An acidic protein surface poses a double problem for a binder: its carboxylates are costly to strip of water, and its nonpolar side chains must be reached between them. The target here, a YuzB family protein from Bacillaceae, presented such a site across its helices and a neighbouring strand.

Target sequence: MGLFTKKKQTIKVEFCTNNFDRFYNDDALDELEEFIDKHSIKFREMDCLSFCDECECSPYALINHKFIDANTPEELLKKLKEQL

Starting nanobody (VHH): QVQLVESGGGLVQAGGSLRLSCAASGRSSRIRHMGWYRQAPGKQRELVAAISGRGITAYGDFVKGRFTISRGNAKNTVYLQMNSLSVEDTAVYYCAAADRIAPRSERGNMGLYAYWGQGTQVTVSS

This is the structural model for those sequences.
Amino acid sequence: MGLFTKKKQTIKVEFCTNNFDRFYNDDALDELEEFIDKHSIKFREMDCLSFCDECECSPYALINHKFIDANTPEELLKKLKEQL
Amino acid sequence: QVQLVESGGGLVQAGGSLRLSCAASGRSSRIRHMGWYRQAPGKQRELVAAISGRGITAYGDFVKGRFTISRGNAKNTVYLQMNSLSVEDTAVYYCAAADRIAPRSERGNMGLYAYWGQGTQVTVSS
């Protein structure tokens, strides 16, 4: 069977450490970790994603290189789930 | 700025039990994952157990249900209950902590853990 995996969408998500520090509590981080574990998600946490002004305003992530934000970490996770 | 202090090591007879404790101090509010590694002389350091902030655990294959990792409520303290000890469990046991999140599959990776204790000796006599 030489077929590669198909239709298993691998989402790359990148988060900023400072954004986590500003907007996330332990429960929000745990929910994100559970989501990452549950799906085929390529996760990266970086000190700076070059969105420093946005980083101070709201929770955000780069999802497949596309900037996505929300009012709360929980709402951002919902948007991430919608990208599946 | 995070200091890990292990306790509870010592000498125990084969078949016996020990409970290890590790307390984090300093900027410990940012600790996400904690774990235990061990290193016997001449061997590589290996994962014993790891636990997430919400209590999701992972164990090294050699544990085979004999050890249980647990974490204090809302605290940066981790425990390792070690039962049915054998001579092969003789090692220095290290507490480790990570201040970044990681998928479960990477939580056994030593590179995740930025902070390490000095280690506590566990010696199992036959």

All structures and effects on binding were inferred from computation, and none was measured. Numbering runs sequentially along each chain, without an antibody scheme.

In the starting model, binder I101 lay against target F20, L29, L32, E33 and F43, while arginines from all three CDR loops paired with surrounding acids. Each trial modified the best design so far, called the template.

Trial 1 combined R to F at position 32, R to N at position 54 and R to N at position 100. Binder R32 had touched target L29, while R54 and R100 had formed salt bridges to target D27 and D47, respectively. Introduced together, the substitutions were a large setback for predicted binding. No reliable pose emerged. Losing so much positive charge beside an acidic surface was a plausible cause, though no single substitution could be blamed.

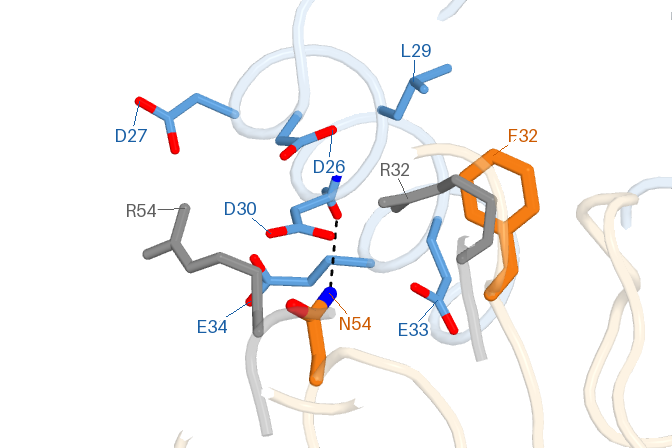
R to F at position 32 and R to N at position 54 near target D27, L29 and D30, with old side chains gray, new ones orange and target residues blue. These views use one predicted model apiece and draw its polar contacts as dashes; the description keeps to bonds found in a majority of the models.

Trial 2 made R to H at position 30, R to L at position 32 and I to R at position 101. Binder R30 had paired with target D21, R32 had touched target L29, and I101 had occupied the nonpolar patch. The modelled interaction suffered badly, and the binder could not be placed with confidence. Burying a charge at 101 was a likely cost, but was not isolated here.

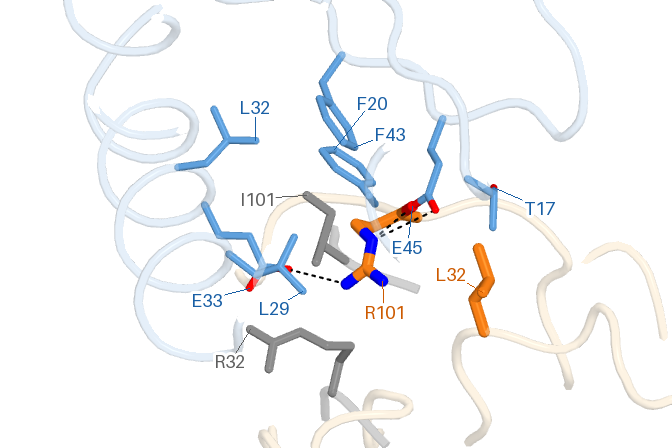
I to R at position 101 and R to L at position 32, with target F20, L29, L32 and F43.

Trial 3 tested R to L at position 32 alone, where the CDR1 arginine had rested on target L29. Carrying it, the binder was essentially unchanged in predicted binding, and the template stayed. The leucine touched target D26 and L29 in a shifted pose that lacked the salt bridge from binder R100 to target D47. This substitution by itself therefore seemed unable to account for trial 2.

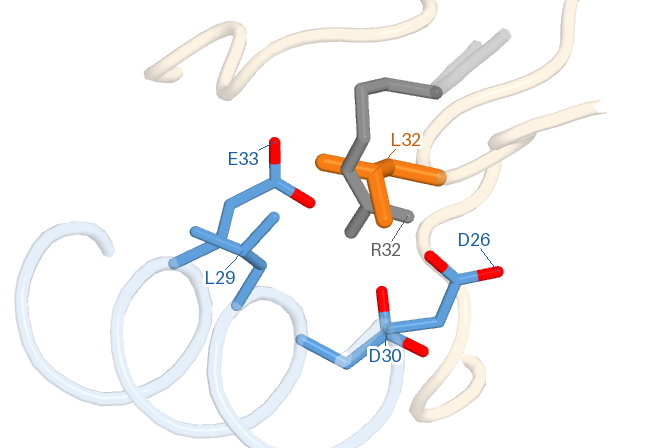
R to L at position 32, beside target D26 and L29.

Trial 4 made R to M at position 107 in CDR3, where the arginine had paired with target E33. The computed call was that binding was flat. Methionine found no lasting partner, but binder R54 gained contacts with target E33 and E34, which may have offset the loss.

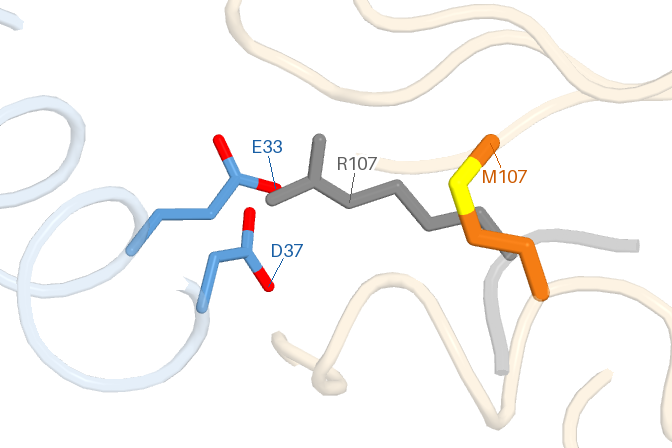
R to M at position 107, near target E33 and D37.

Trial 5 made R to K at position 107, replacing the same partner of target E33. Against the template, this variant was predicted to bind more weakly, and its pose was uncertain. Keeping the charge was evidently not enough, and the contacts did not explain why lysine fared worse than methionine.

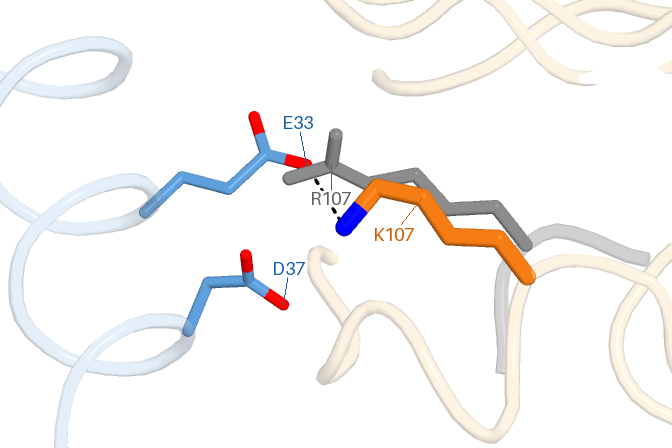
R to K at position 107, near target E33 and D37.

Trial 6 made G to H at position 53, a CDR2 site with no consistent target contact. In this binder, the substitution was an improvement for predicted binding, and the variant became the template. The histidine lay against target D26 and D30 and hydrogen-bonded to D30, while binder R54 traded target D27 for E31 and E34. A polar ring probably filled space that glycine had left empty beside the helix.

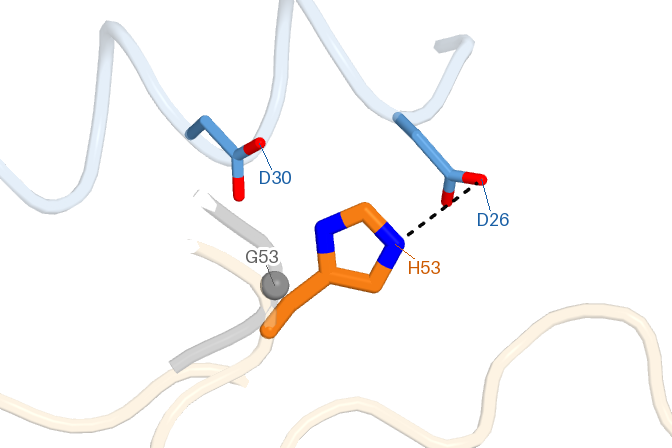
G to H at position 53, with target D26 and D30.

Trial 7 made I to M at position 101 in CDR3. The isoleucine had touched target F20, L29, L32, E33 and F43, with a backbone hydrogen bond to E45. The predicted interaction suffered. Methionine kept most of that packing but lost target L29 and the backbone bond, and binder R30 lost its salt bridges. A flexible, unbranched chain may have seated the loop less firmly.

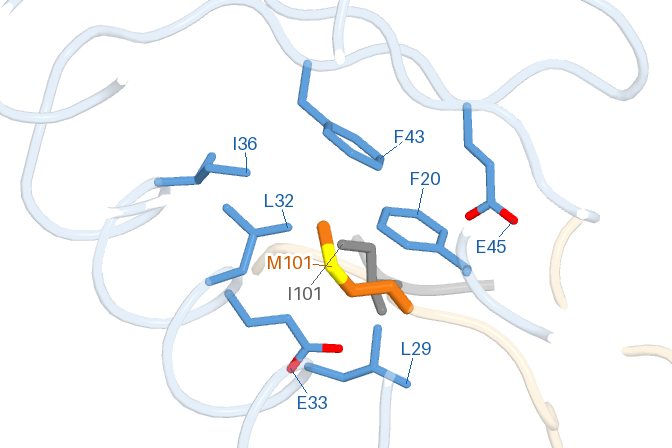
I to M at position 101, among target F20, L29, L32 and F43.

Trial 8 made R to Q at position 54 in CDR2, where the arginine had formed salt bridges with target D30, E31 and E34. With glutamine, the binder roughly matched the template in modelled binding and was not carried forward. Only the packing against target D30 remained, suggesting that the salt bridges had added little, as is common for ion pairs exposed to water.

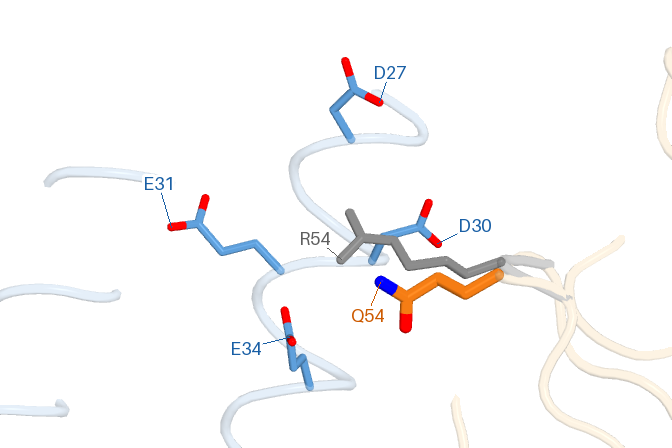
R to Q at position 54, near target D30, E31 and E34.

Trial 9 made R to G at position 54, removing the same arginine from target D30, E31 and E34. Here the call was that predicted binding went down. Glycine only grazed target D30, and binder A102 lost its backbone hydrogen bond to target E33. Taken with the glutamine result, this suggested that side-chain packing or a less flexible backbone mattered more than charge here.

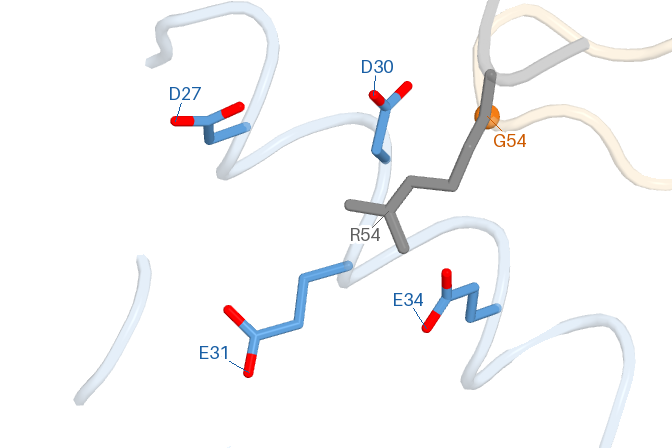
R to G at position 54, near target D30, E31 and E34.

Trial 10 made R to Y at position 100 in CDR3. The arginine had lain against target E45, hydrogen-bonded to its backbone and paired with D47. Variant and template were expected to bind about equally, so the template stood. In a shifted pose, tyrosine touched target E45 and D47 and hydrogen-bonded to D47, perhaps standing in for the ion pair.

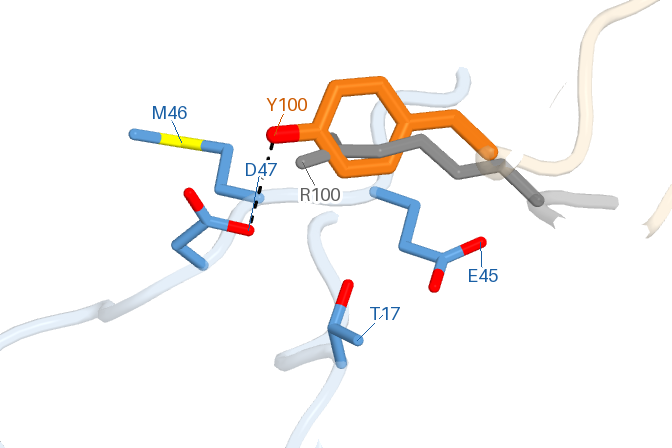
R to Y at position 100, beside target E45, M46 and D47.

Trial 11 made R to H at position 100, again replacing the partner of target E45 and D47. The substitution was neutral for computed binding and was not kept. Histidine touched only target E45, while binder R54 moved its salt bridges to target E33 and D37. In this template, the arginine's link to target D47 appeared dispensable.

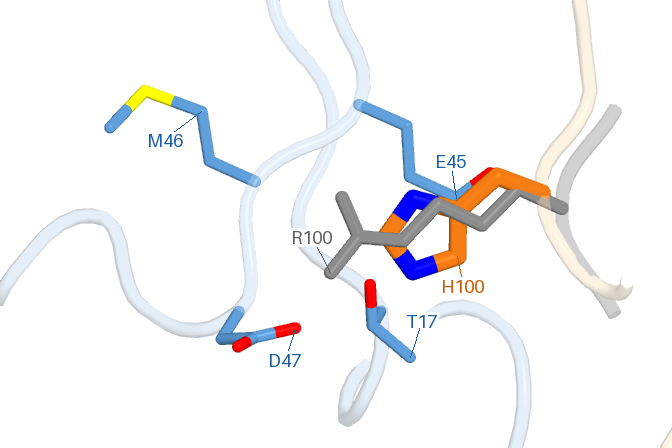
R to H at position 100, beside target E45, M46 and D47.

Trial 12 combined H to A at position 53, R to K at position 100 and I to L at position 101. The histidine had contacted target D26 and D30, the arginine target E45 and D47, and the isoleucine the nonpolar patch. The modelled interaction benefited, and all three substitutions entered the template.

Binder A53 made a backbone hydrogen bond to target E33, and K100 lay along target E45 and M46 while pairing with D47. Binder L101 touched target L32, E33, I36 and F43 and kept the backbone bond to E45. Binder R30 also gained contacts with target T17 and N18. A better fit of CDR3 along the strand was plausible, but this trial could not divide the credit.

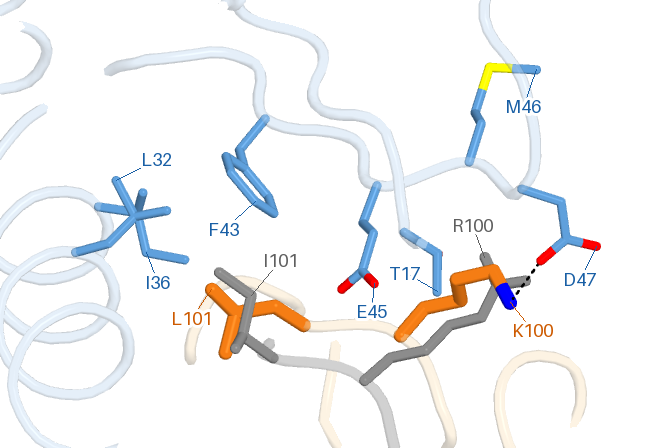
I to L at position 101 and R to K at position 100, with target L32, I36, F43, E45, M46 and D47.

Trial 13 made R to G at position 32, whose arginine by then formed a salt bridge with target E45. Carrying glycine, the binder was severely impaired in predicted binding. The position lost steady contact, and binder R30 lost contacts with target T17, N18 and D21. Since leucine had been tolerated earlier, either the newer salt bridge had become important or glycine loosened CDR1.

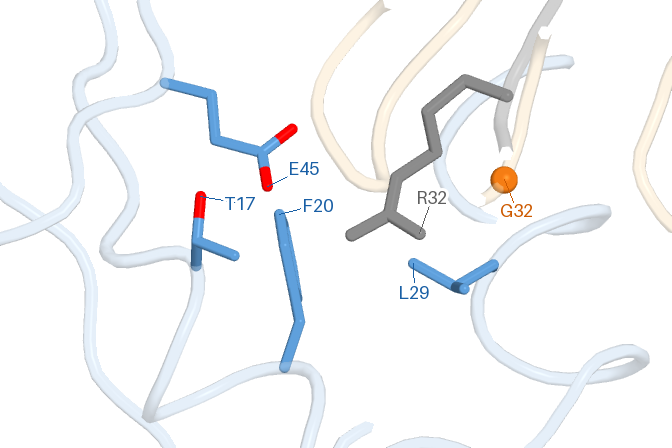
R to G at position 32, with target T17, F20, L29 and E45.

Trial 14 made L to K at position 101, where leucine had nestled against target L32, E33, I36 and F43. The computed call was that binding fell sharply. No dependable pose was obtained. The likely reason was the cost of putting a charged group on a nonpolar patch, consistent with the arginine in trial 2.

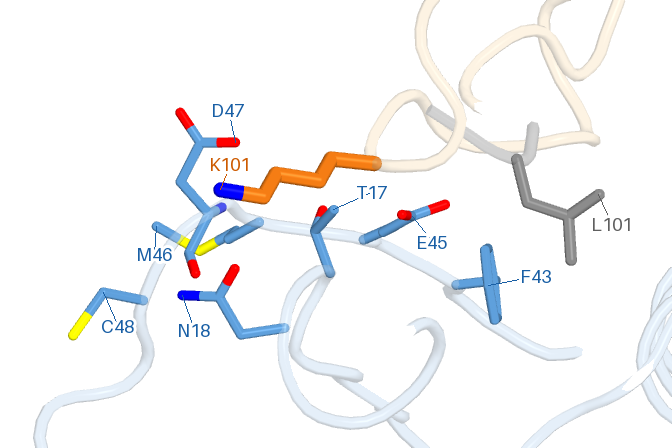
L to K at position 101, laid onto the earlier design's pose, with target T17, F43, E45 and D47.

Trial 15 made R to L at position 107, where the arginine now paired with both E33 and D37 of the target. The variant was predicted to bind more weakly than the template. Leucine made no persistent contact, and the CDR1 contacts rearranged. Methionine had been tolerated when the arginine reached only target E33, so the position may have mattered more once it also engaged D37.

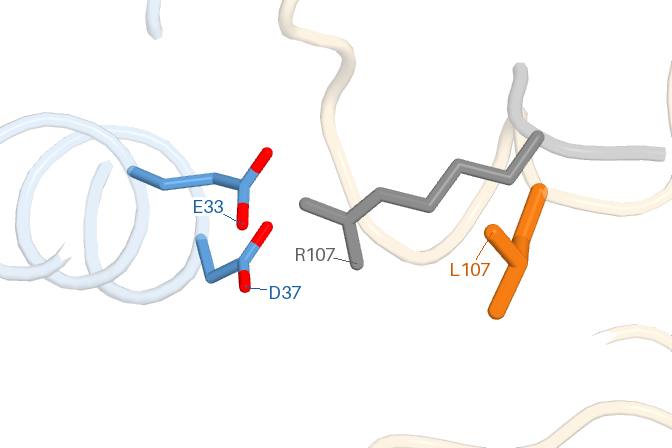
R to L at position 107, near target E33 and D37.

Trial 16 made K to R at position 100, where lysine had touched target E45 and M46 and paired with D47. In this binder, the substitution was a major setback for predicted binding. Arginine kept only the contact with target E45, and binder S52 lost its hydrogen bond to target E33. Arginine had served in earlier templates, so its bulkier head group probably fitted poorly only in the arrangement reached with binder A53 and L101.

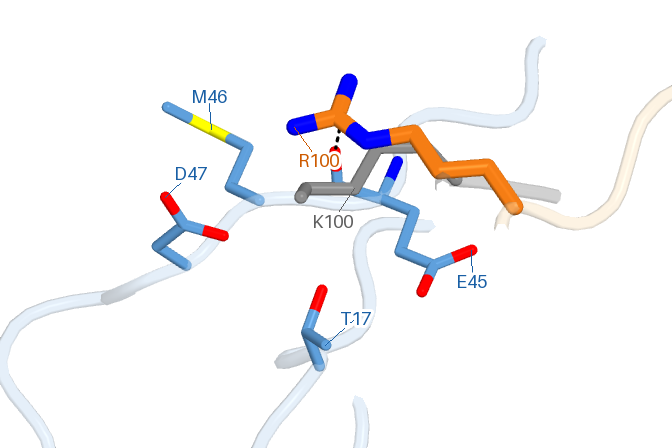
K to R at position 100, beside target E45, M46 and D47.

Trial 17 made A to H at position 53, where alanine had offered only a backbone hydrogen bond to target E33. The predicted interaction benefited, and the variant became the template. Histidine kept that bond, lay against target D26 and L29, and hydrogen-bonded to D30. As in trial 6, the ring probably helped by covering more of the helix, which suggested that trial 12 had gained despite its alanine.

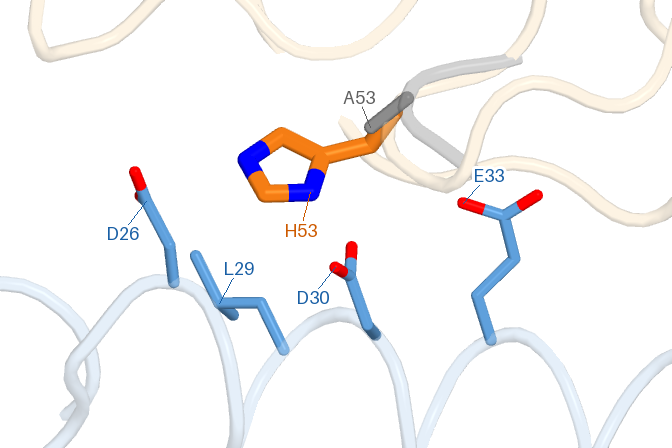
A to H at position 53, with target D26, L29, D30 and E33.

This template ranked highest in the series, with a confidently modelled interface and predicted binding far better than that of the start. It differed from the start by G to H at position 53, R to K at position 100 and I to L at position 101.

Final sequence: QVQLVESGGGLVQAGGSLRLSCAASGRSSRIRHMGWYRQAPGKQRELVAAISHRGITAYGDFVKGRFTISRGNAKNTVYLQMNSLSVEDTAVYYCAAADKLAPRSERGNMGLYAYWGQGTQVTVSS

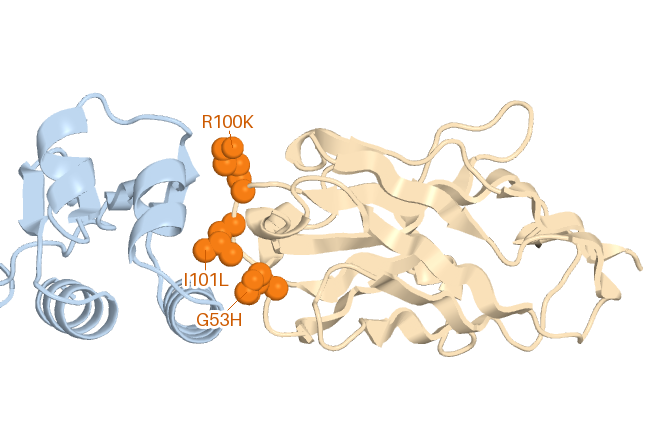
The whole final complex, with the target pale blue, the binder pale orange and the side chains that differ from the start as orange spheres.

For this target, the predictions favored a nonpolar anchor surrounded by basic and hydrogen-bonding side chains. Binder position 101 did best with a branched aliphatic residue, finally a leucine against target F20, L32 and F43 with its backbone bonded to E45. Beside that leucine, position 100 strongly favored lysine over arginine, reaching along target E45 and M46 to D47. Position 53 favored histidine, against target D26 and D30, over glycine or alanine.

Around this core, the later models favored keeping binder R32 opposite target E45 and binder R107 opposite target E33 and D37. Position 54 accepted glutamine as readily as arginine when tested. Binder R30 engaged target T17, N18 and D21, but was never varied alone. The predictions argued against positive charge or methionine at 101, glycine at 32 or 54, and lysine or leucine at 107. They also argued against treating lysine and arginine as interchangeable: even on this acidic surface, the preferred side chain depended on the position and its neighbours.